Scientist: The target is an unannotated protein from an Actinomycetes bacterium, possibly just one domain of it: MHVAVVRAEPAIAPVLEDELTQAERVLGELERLDVLWHVWFLLGTRAPAPGREIVDARPRAVRVRGDTRPMAITYRTLPVPAFAEHTVMVVAGAVTIGIEYRHLDEEVIMRFYGPDARAKFDNVAPVGMGAVVEEDGLALHVFGTEDQQEHLRFDCFDDAPHYHYLDPHTPTNVVVDYDPIAGGPVVEWALEAIELRMVAMLRHAGATELAGKVRLADVGAAMPRVRAEVERMLAAGRPLLKSQ

The starting design is a 71-residue minibinder: DEENVSLEDLKTLFQLMTMGKRGFIEKYNSMSKSEQRNVLRALRYLKSNPEKRRELFEGKRNVRALKKQLF

Here is the predicted structure of the unmutated complex.
Amino acid sequence: MHVAVVRAEPAIAPVLEDELTQAERVLGELERLDVLWHVWFLLGTRAPAPGREIVDARPRAVRVRGDTRPMAITYRTLPVPAFAEHTVMVVAGAVTIGIEYRHLDEEVIMRFYGPDARAKFDNVAPVGMGAVVEEDGLALHVFGTEDQQEHLRFDCFDDAPHYHYLDPHTPTNVVVDYDPIAGGPVVEWALEAIELRMVAMLRHAGATELAGKVRLADVGAAMPRVRAEVERMLAAGRPLLKSQ
Amino acid sequence: DEENVSLEDLKTLFQLMTMGKRGFIEKYNSMSKSEQRNVLRALRYLKSNPEKRRELFEGKRNVRALKKQLF
């Protein structure tokens, strides 16, 4: 008499919709609601509303911030700096490239911006709801080697990847959204930008003297180590705990 | 019962909405089945309540913008 062992289906490749977990399905529904709301508004149509007598039927005047907003937003507040204890520094001549796996939370923003910083998030959230003020992910930094000022930052996060042009003297913090549909995986794009487009990006950030000192051969010589450290940090994945 | 979604259920959904993708998946998977049903009920409420939907998604976008500014 043989024993028939029936195991669960083979490992599921995340290729099609029937391979999604419930969590991924819920997230996808939320994302579609976000996109559909913007699409309906842009096209001058509204999504069907429950209870017509309560809902204002008139089109609302809303600036389009999601789909067609400018690629860049300029702030006068510089972002939280790279944390040296989490950043590998690779000198590439006139610039130094920082590779950091970031772990950011509300304690960090309160420490850097003061105890009222949490309230800024609560003030932009719906009344009584609160927000999760946490972010994890790979960041790439470009510093001037001589003065250690940050001029470019590539936040290669899974959600809302973006990059910064930074001018510490004005101060200026220009945030540019990255579109991975058009540009491909953000980490590869950022590494390419550092290797091949850094001079142009430094000029755009206002670091024109630094840009003139950059030697592409120095950057190219540094890139194998930069890529190795990126791979090492991504292979480690999510840090187990902040105490690590 | 969709119209009787508690403020606490909407608060939970909004907090999930402001997480990154990895954090969302990990948090949702850590919830009890009862808590997961409350999230699904809140999601259905948003589908049928365009004013609350607008409020929550505008809040999410504003939180995201503030994160990009500060981080």

How does it sit?

Colleague: Binder helix 1 lies against the target loop from Ala125 to Val132, while helices 2 and 3 meet the target helix around Leu30. Helix 4 touches both regions and leads into a tail near target Tyr113 and Phe121. All structures and outcomes here are computed predictions, not laboratory measurements.

Scientist: Binder Phe14 rests on that loop, Gln15 grazes it, and Lys21 touches target Leu27. Are Phe14Leu, Gln15Glu and Lys21Arg together likely to strengthen binding?

Colleague: No, they are predicted to weaken it greatly, leaving no reliable placement for the binder. Losing the broad aromatic ring is a plausible cause, though it is not isolated.

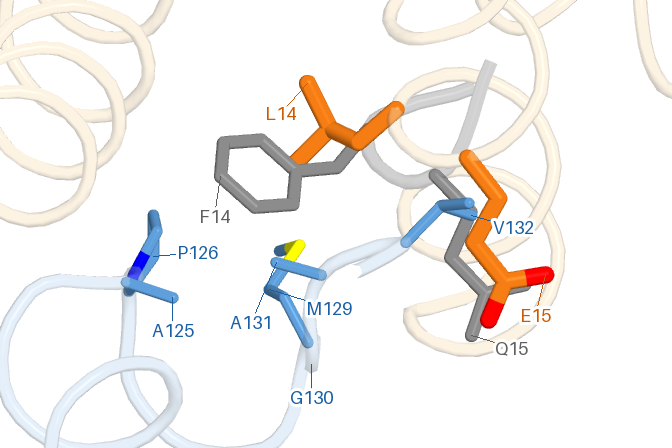
Phe14Leu and Gln15Glu overlaid on the earlier pose near target Pro126 and Met129, with old side chains gray, new ones orange and target residues blue. Throughout, dashed lines are the polar contacts of just the one model drawn; the text goes by what most predictions agree on, which may be fewer bonds.

Scientist: Leu7, in binder helix 1, only brushes target Met129. Does Leu7Phe cost us any binding?

Colleague: No, it gains predicted binding and is carried forward. Phe7 lies against target Gly128 and Met129, probably because the larger ring covers loop surface that leucine hardly reaches.

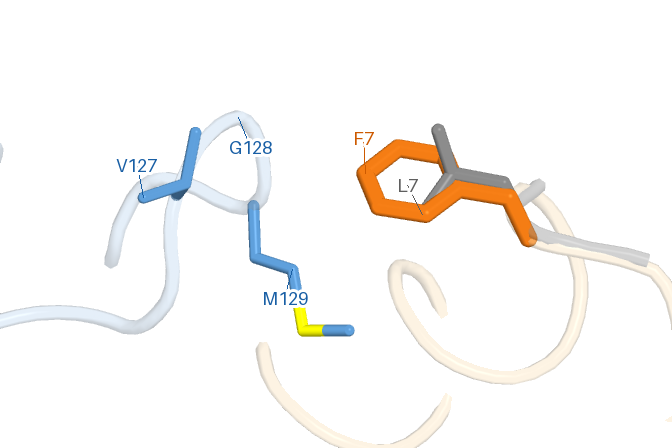
Leu7Phe beside target Val127, Gly128 and Met129.

Scientist: Asn62, in binder helix 4, touches target Val124. True or false: with Asn62Glu, binding falls below that of the best design so far.

Colleague: False; it is predicted to bind about as well, and Asn62 stays. Glutamate keeps the Val124 contact, which seems indifferent to the added charge.

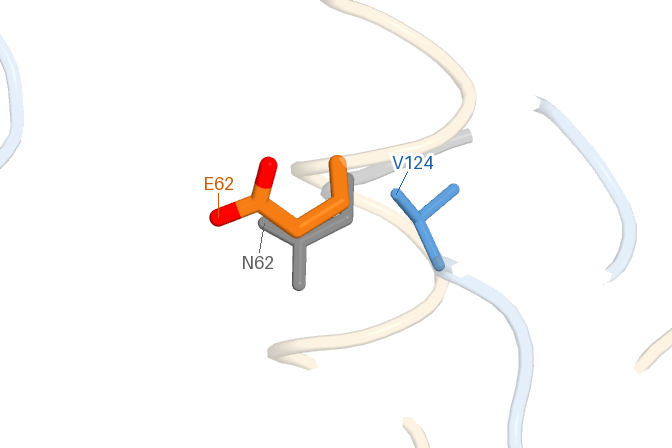
Asn62Glu beside target Val124.

Scientist: Nearby, binder Arg64 forms a salt bridge with target Asp159 and touches Ala160. Which direction does binding move with Arg64Glu?

Colleague: Nowhere; the prediction stays flat, so this design is set aside. Glu64 keeps the Ala160 contact but loses the bridge. New contacts elsewhere may compensate, including a hydrogen bond from the backbone of binder Lys21 to target Asp159.

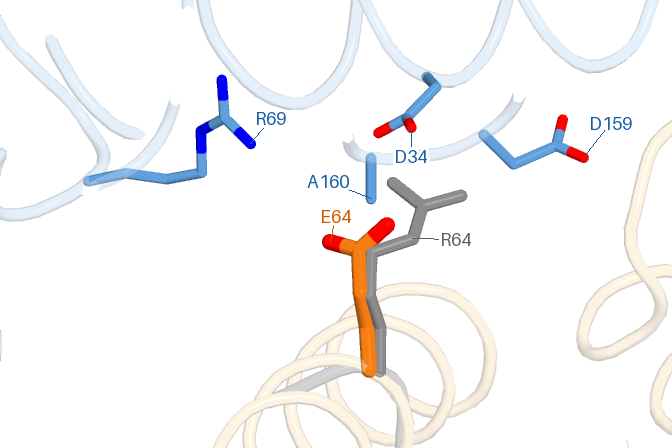
Arg64Glu near target Asp159 and Ala160.

Scientist: Binder Lys21 touches target Leu27, binder Glu26 has no stable partner, and binder Leu66 meets target Lys120, Phe121 and Val124. Is the design with Lys21Asn, Glu26Pro and Leu66Tyr a stronger binder than the best so far?

Colleague: No, it is predicted to be weaker. Asn21 still touches Leu27, but Tyr66 loses Val124, and binder Leu70 loses its backbone hydrogen bond to target Tyr113. Proline may disturb helix 2, or the bulky tyrosine may nudge the tail.

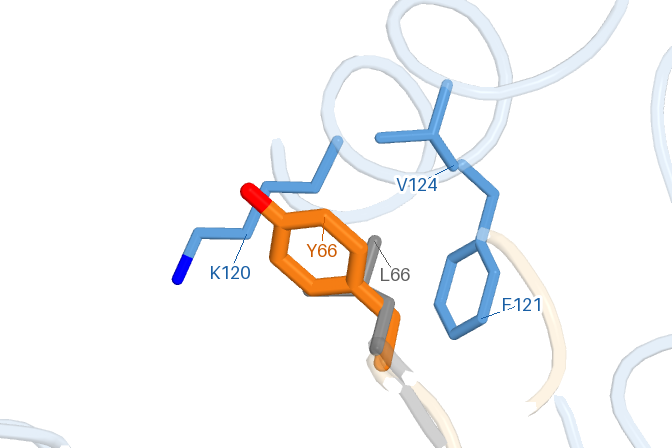
Leu66Tyr beside target Lys120, Phe121 and Val124.

Scientist: Binder Ile25 touches target Ala23, and binder Leu40 skims target Gln22 and Val26. Should Ile25Asp and Leu40His, with Leu66Val at the position just discussed, be considered a downgrade?

Colleague: No, essentially a lateral move in the predictions, and not kept. Asp25 only grazes Ala23, His40 remains peripheral, and Val66 holds target Lys120 and Phe121. The contacts that fade apparently contribute little.

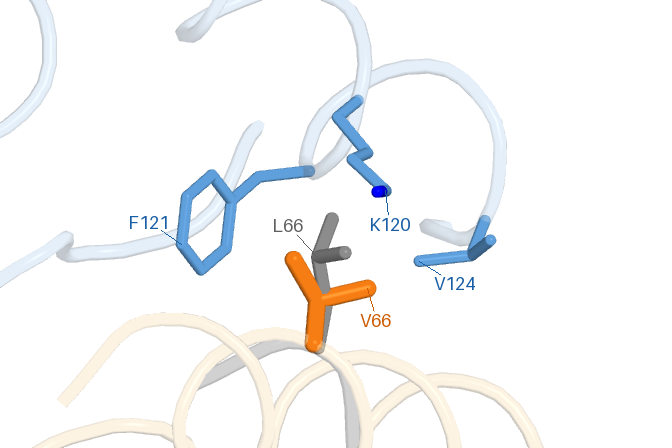
Leu66Val beside target Lys120, Phe121 and Val124.

Scientist: Binder Leu43 meets target Glu29 and Leu30, and binder Glu55 meets target Pro126. Binder Lys67 lies on target Phe121 and hydrogen-bonds to the backbone of Val132 and Glu134. Are Leu43Ile, Glu55Arg and Lys67Arg likely to strengthen binding?

Colleague: No, they are expected to weaken it. Ile43 moves to target Ala23, Val26 and Leu27, and Arg55 scarcely reaches Pro126. Arg67 gains salt bridges with target Glu135 and Asp159 but loses the Val132 bond. New charge pairs apparently do not make up for the altered fit.

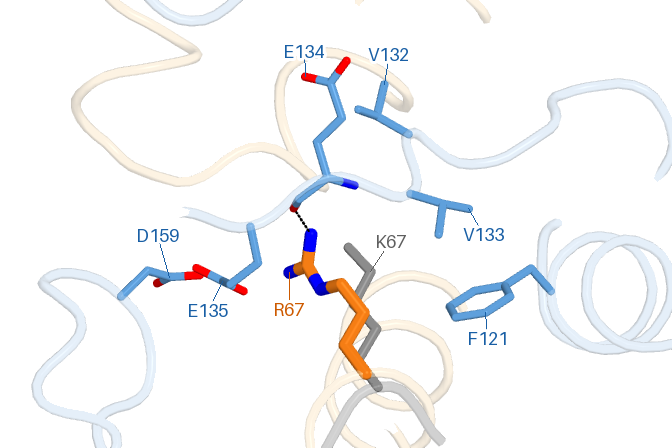
Lys67Arg among target Phe121, Val132, Glu134, Glu135 and Asp159.

Scientist: Binder Leu70 nestles against target Ile109, Tyr113 and Phe121, with its backbone bonded to Val80 and Tyr113. Does Leu70Lys cost us anything?

Colleague: Yes, a great deal of predicted binding is lost, and no dependable pose remains. This hydrophobic pocket probably cannot repay the cost of stripping water from a charged amine.

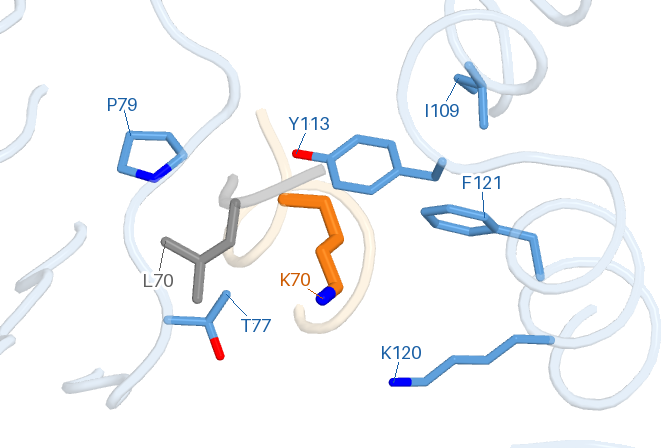
Leu70Lys near target Ile109, Tyr113 and Phe121.

Scientist: Binder Leu16 has no lasting target contact, Leu43 meets target Glu29 and Leu30, and binder Arg64 pairs with target Asp159. True or false: with Leu16Met, Leu43Ile and Arg64Glu, the design binds less well than the best so far.

Colleague: False; it is predicted to bind better, and all three are carried forward. Met16 has no stable partner, Ile43 keeps leucine's contacts, and Glu64 touches target Ala160. Elsewhere, binder Lys21, Arg22 and Leu40 gain contacts with target Asp159, Arg238 and Val26, respectively. The binder may settle more snugly, but no single substitution earns the credit, and Arg64Glu alone is neutral.

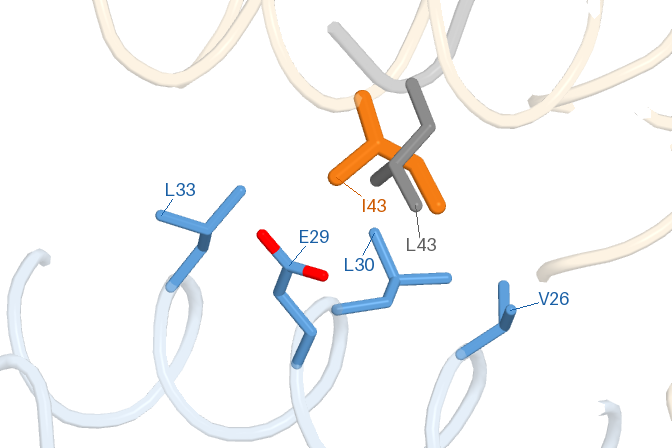
Leu43Ile beside target Val26, Glu29, Leu30 and Leu33.

Scientist: Binder Lys67 still bonds to the backbone of target Val132 and Glu134. Which direction does binding move with Lys67Glu?

Colleague: Sharply downward, in the prediction. Glu67 touches target Phe121 and Val133, but cannot donate those hydrogen bonds and sits near negatively charged target Glu135. Both the lost bonds and the repulsion probably hurt.

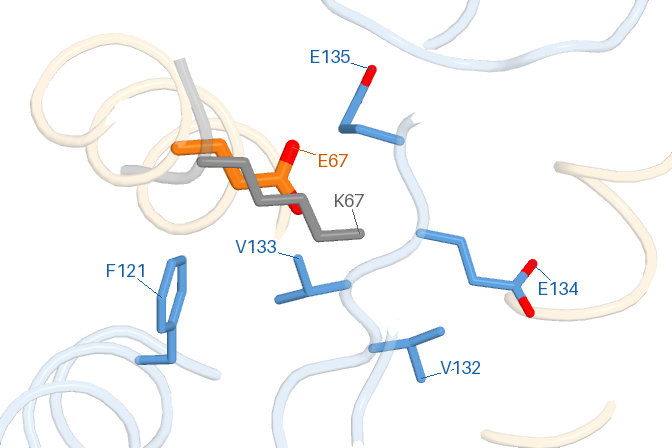
Lys67Glu beside target Phe121 and Val132 through Glu135.

Scientist: Binder Asn62 still rests on target Val124. Is the Asn62Gln design a stronger binder than the best so far?

Colleague: No, it is modelled as equivalent and is not adopted. The longer amide also touches Val124, suggesting that extra reach adds little.

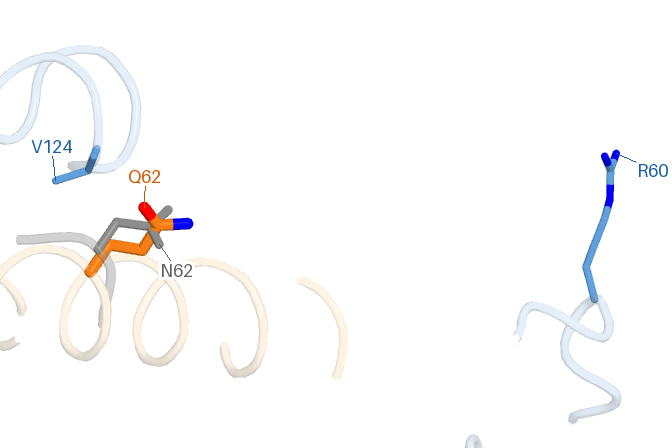
Asn62Gln near target Arg60 and Val124.

Scientist: In binder helix 4, Pro50 and Arg61 currently have no stable target contact, while Arg53 touches target Leu33. Should Pro50Val, Arg53Val and Arg61Tyr count as a downgrade?

Colleague: Yes, a large predicted downgrade, with no trustworthy binding arrangement. The old contacts hardly explain it. Valine favors helices less than arginine does, so the binder's own shape may suffer.

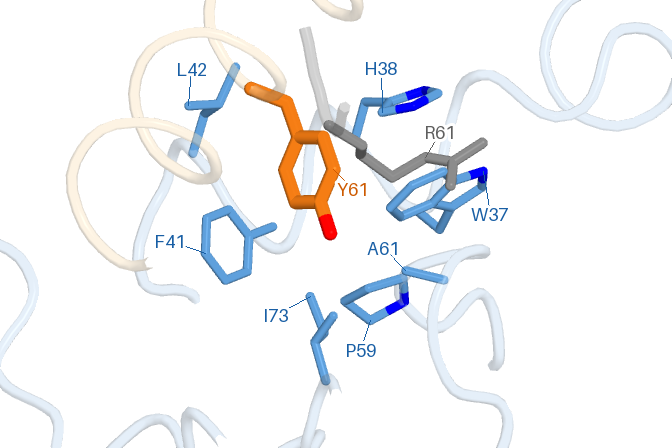
Arg61Tyr near target Trp37, His38 and Phe41.

Scientist: Binder Met17 and Met19 touch target Leu30 and Val132, respectively, and binder Arg61 remains free. Are Met17Leu, Met19Ile and Arg61Met likely to strengthen binding?

Colleague: No, predicted binding weakens. Leu17 and Ile19 keep those partners, and Met61 gains target Trp37, His38 and Phe41. However, binder Thr18 loses its packing against target Ala131, and helix 3 loses packing against target Glu29. Branched side chains may fit less well than the flexible methionines.

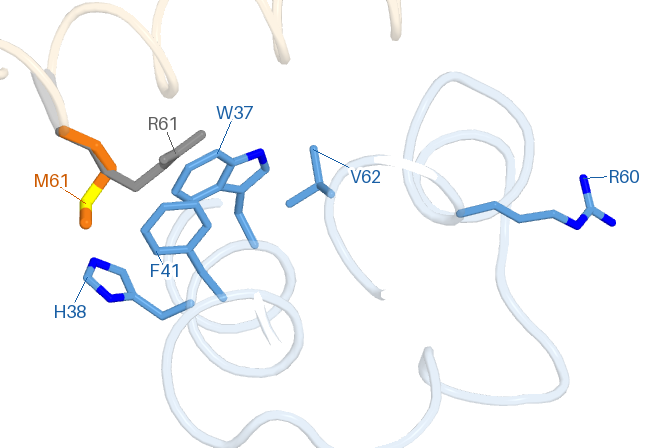
Arg61Met beside target Trp37, His38 and Phe41.

Scientist: Binder Phe14 covers target Ala125, Pro126, Met129, Gly130 and Ala131. Does Phe14Tyr cost us anything?

Colleague: No cost; predicted binding holds, though Phe14 stays. Tyrosine covers the same residues, suggesting that the ring does the work and the hydroxyl is tolerated.

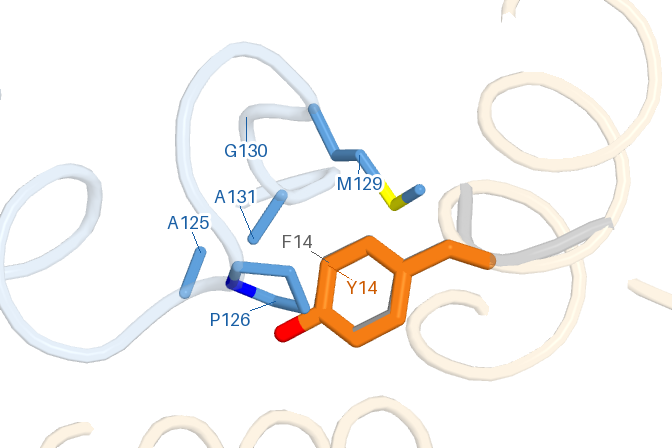
Phe14Tyr against target Ala125, Pro126 and Met129 through Ala131.

Scientist: Binder Gln15 now hydrogen-bonds to the backbone of target Met129, binder Leu40 touches target Val26, and binder Arg61 lacks a partner. True or false: Gln15Leu, Leu40Phe and Arg61Asn leave binding poorer.

Colleague: True, far poorer by prediction, with no convincing pose. Leucine's side chain cannot make that hydrogen bond, and phenylalanine may crowd the target helix, but the effects cannot be separated.

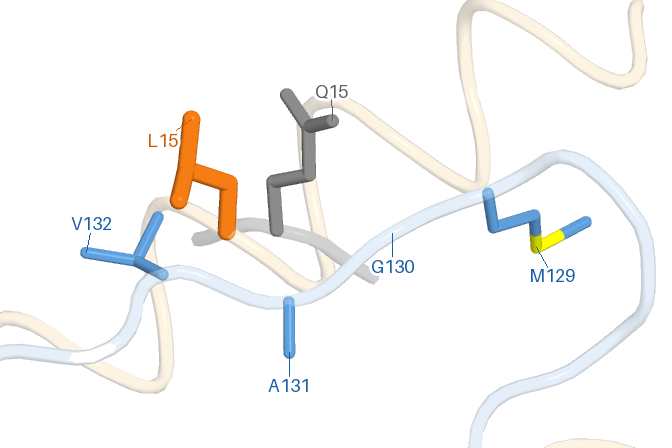
Gln15Leu overlaid on the earlier pose, beside target Met129 through Val132.

Scientist: Binder Glu26 has no firm contact, Asn62 touches target Val124, and binder Leu66 meets target Lys120 and Phe121. Which way does binding move with Glu26Lys, Asn62Tyr and Leu66Val?

Colleague: Nowhere; computed binding stays level, and none is kept. Lys26 remains free, Tyr62 adds target Arg52, and Val66 adds target Val124, while contacts with target Arg238 and Ala160 disappear. Gains and losses may cancel.

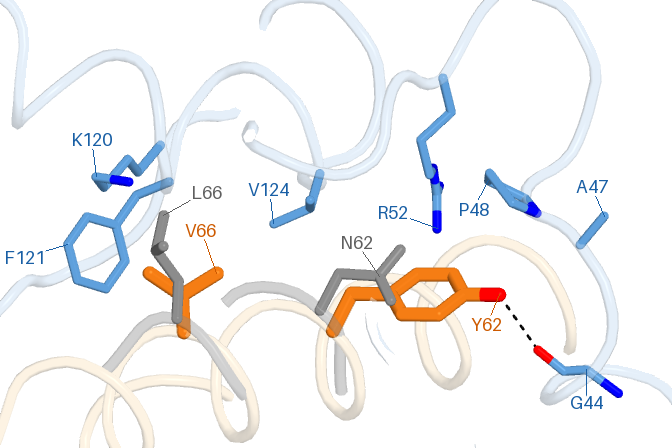
Asn62Tyr and Leu66Val near target Arg52, Lys120, Phe121 and Val124.

Scientist: Binder Phe14 and Gln15 hold the target's Met129 loop, while binder Lys68 lies on target His162 and Val175 and pairs with Asp177. Does combining Phe14Glu, Gln15Ile and Lys68Asn give a stronger binder?

Colleague: No, a much weaker one is predicted, and its position is uncertain. The likely reasons are a charge replacing the ring on a largely nonpolar loop, and the removal of groups that supply a hydrogen bond and a salt bridge.

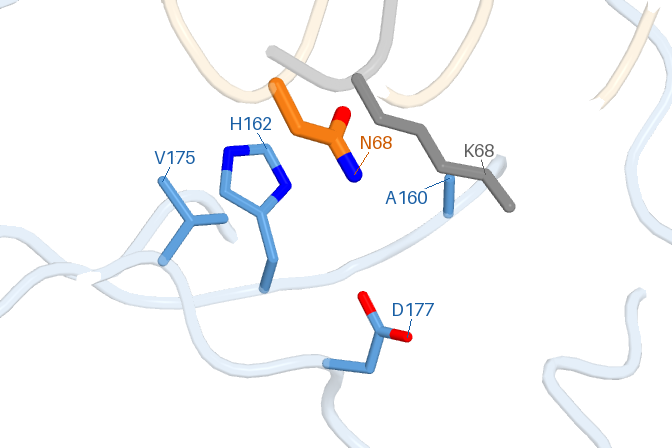
Lys68Asn near target His162, Val175 and Asp177.

Scientist: Binder Tyr28 lies on target Gln22, Ala23 and Val26, hydrogen-bonding to Gln22. Binder Arg53 touches target Leu33, and binder Arg54 has no consistent partner. Should Tyr28Gln, Arg53Trp and Arg54Leu be considered a downgrade?

Colleague: Yes, a predicted downgrade. Gln28 bonds to the backbone of Ala23, Trp53 keeps Leu33, and both Trp53 and Leu54 reach target Trp37. The binder shifts, perhaps because it loses tyrosine's packing while gaining a hydrophobic foothold elsewhere.

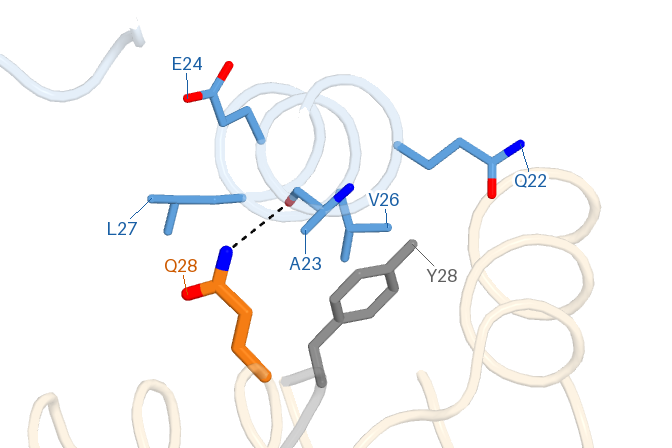
Tyr28Gln beside target Gln22, Ala23 and Val26.

Scientist: Which design is best overall?

Colleague: The one carrying Leu7Phe, Leu16Met, Leu43Ile and Arg64Glu, which has a confidently modelled interface and is predicted to bind far better than the start: DEENVSFEDLKTLFQMMTMGKRGFIEKYNSMSKSEQRNVLRAIRYLKSNPEKRRELFEGKRNVEALKKQLF

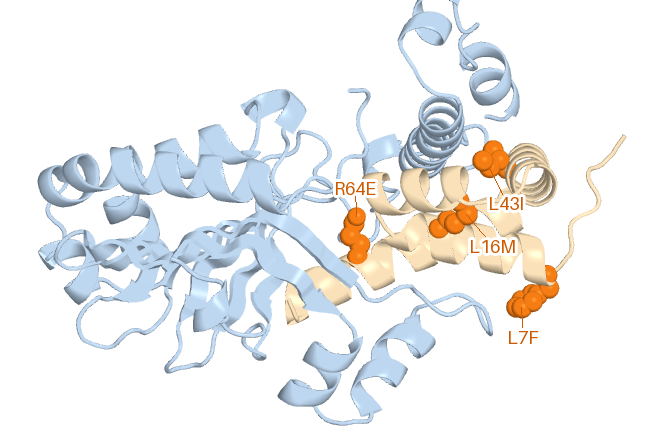
The final complex, with the target pale blue, the binder pale orange and side chains that differ from the start as orange spheres.

Scientist: What does this target want from a binder?

Colleague: The predictions favor aromatic rings at binder positions 7 and 14 against the target's Met129 loop, with phenylalanine or tyrosine serving at 14. They favor hydrophobic Leu70 against target Tyr113 and Phe121, and lysine at binder position 67 donating hydrogen bonds to the target backbone. Single substitutions support each of these.

Evidence from combined substitutions is less certain, but favors keeping binder Gln15 for its hydrogen bond, Tyr28 for its packing and Lys68 for its salt bridge, along with Met16, Ile43 and Glu64 as a set. Binder position 62 tolerates varied side chains, 64 takes either charge, and 66 accepts valine.

The predictions argue most clearly against a positive charge at 70 or a negative one at 67. Every design replacing binder Arg61 also fares worse, though always alongside other changes. Extra salt bridges or hydrophobic contacts are not favored for their own sake when the existing fit loosens.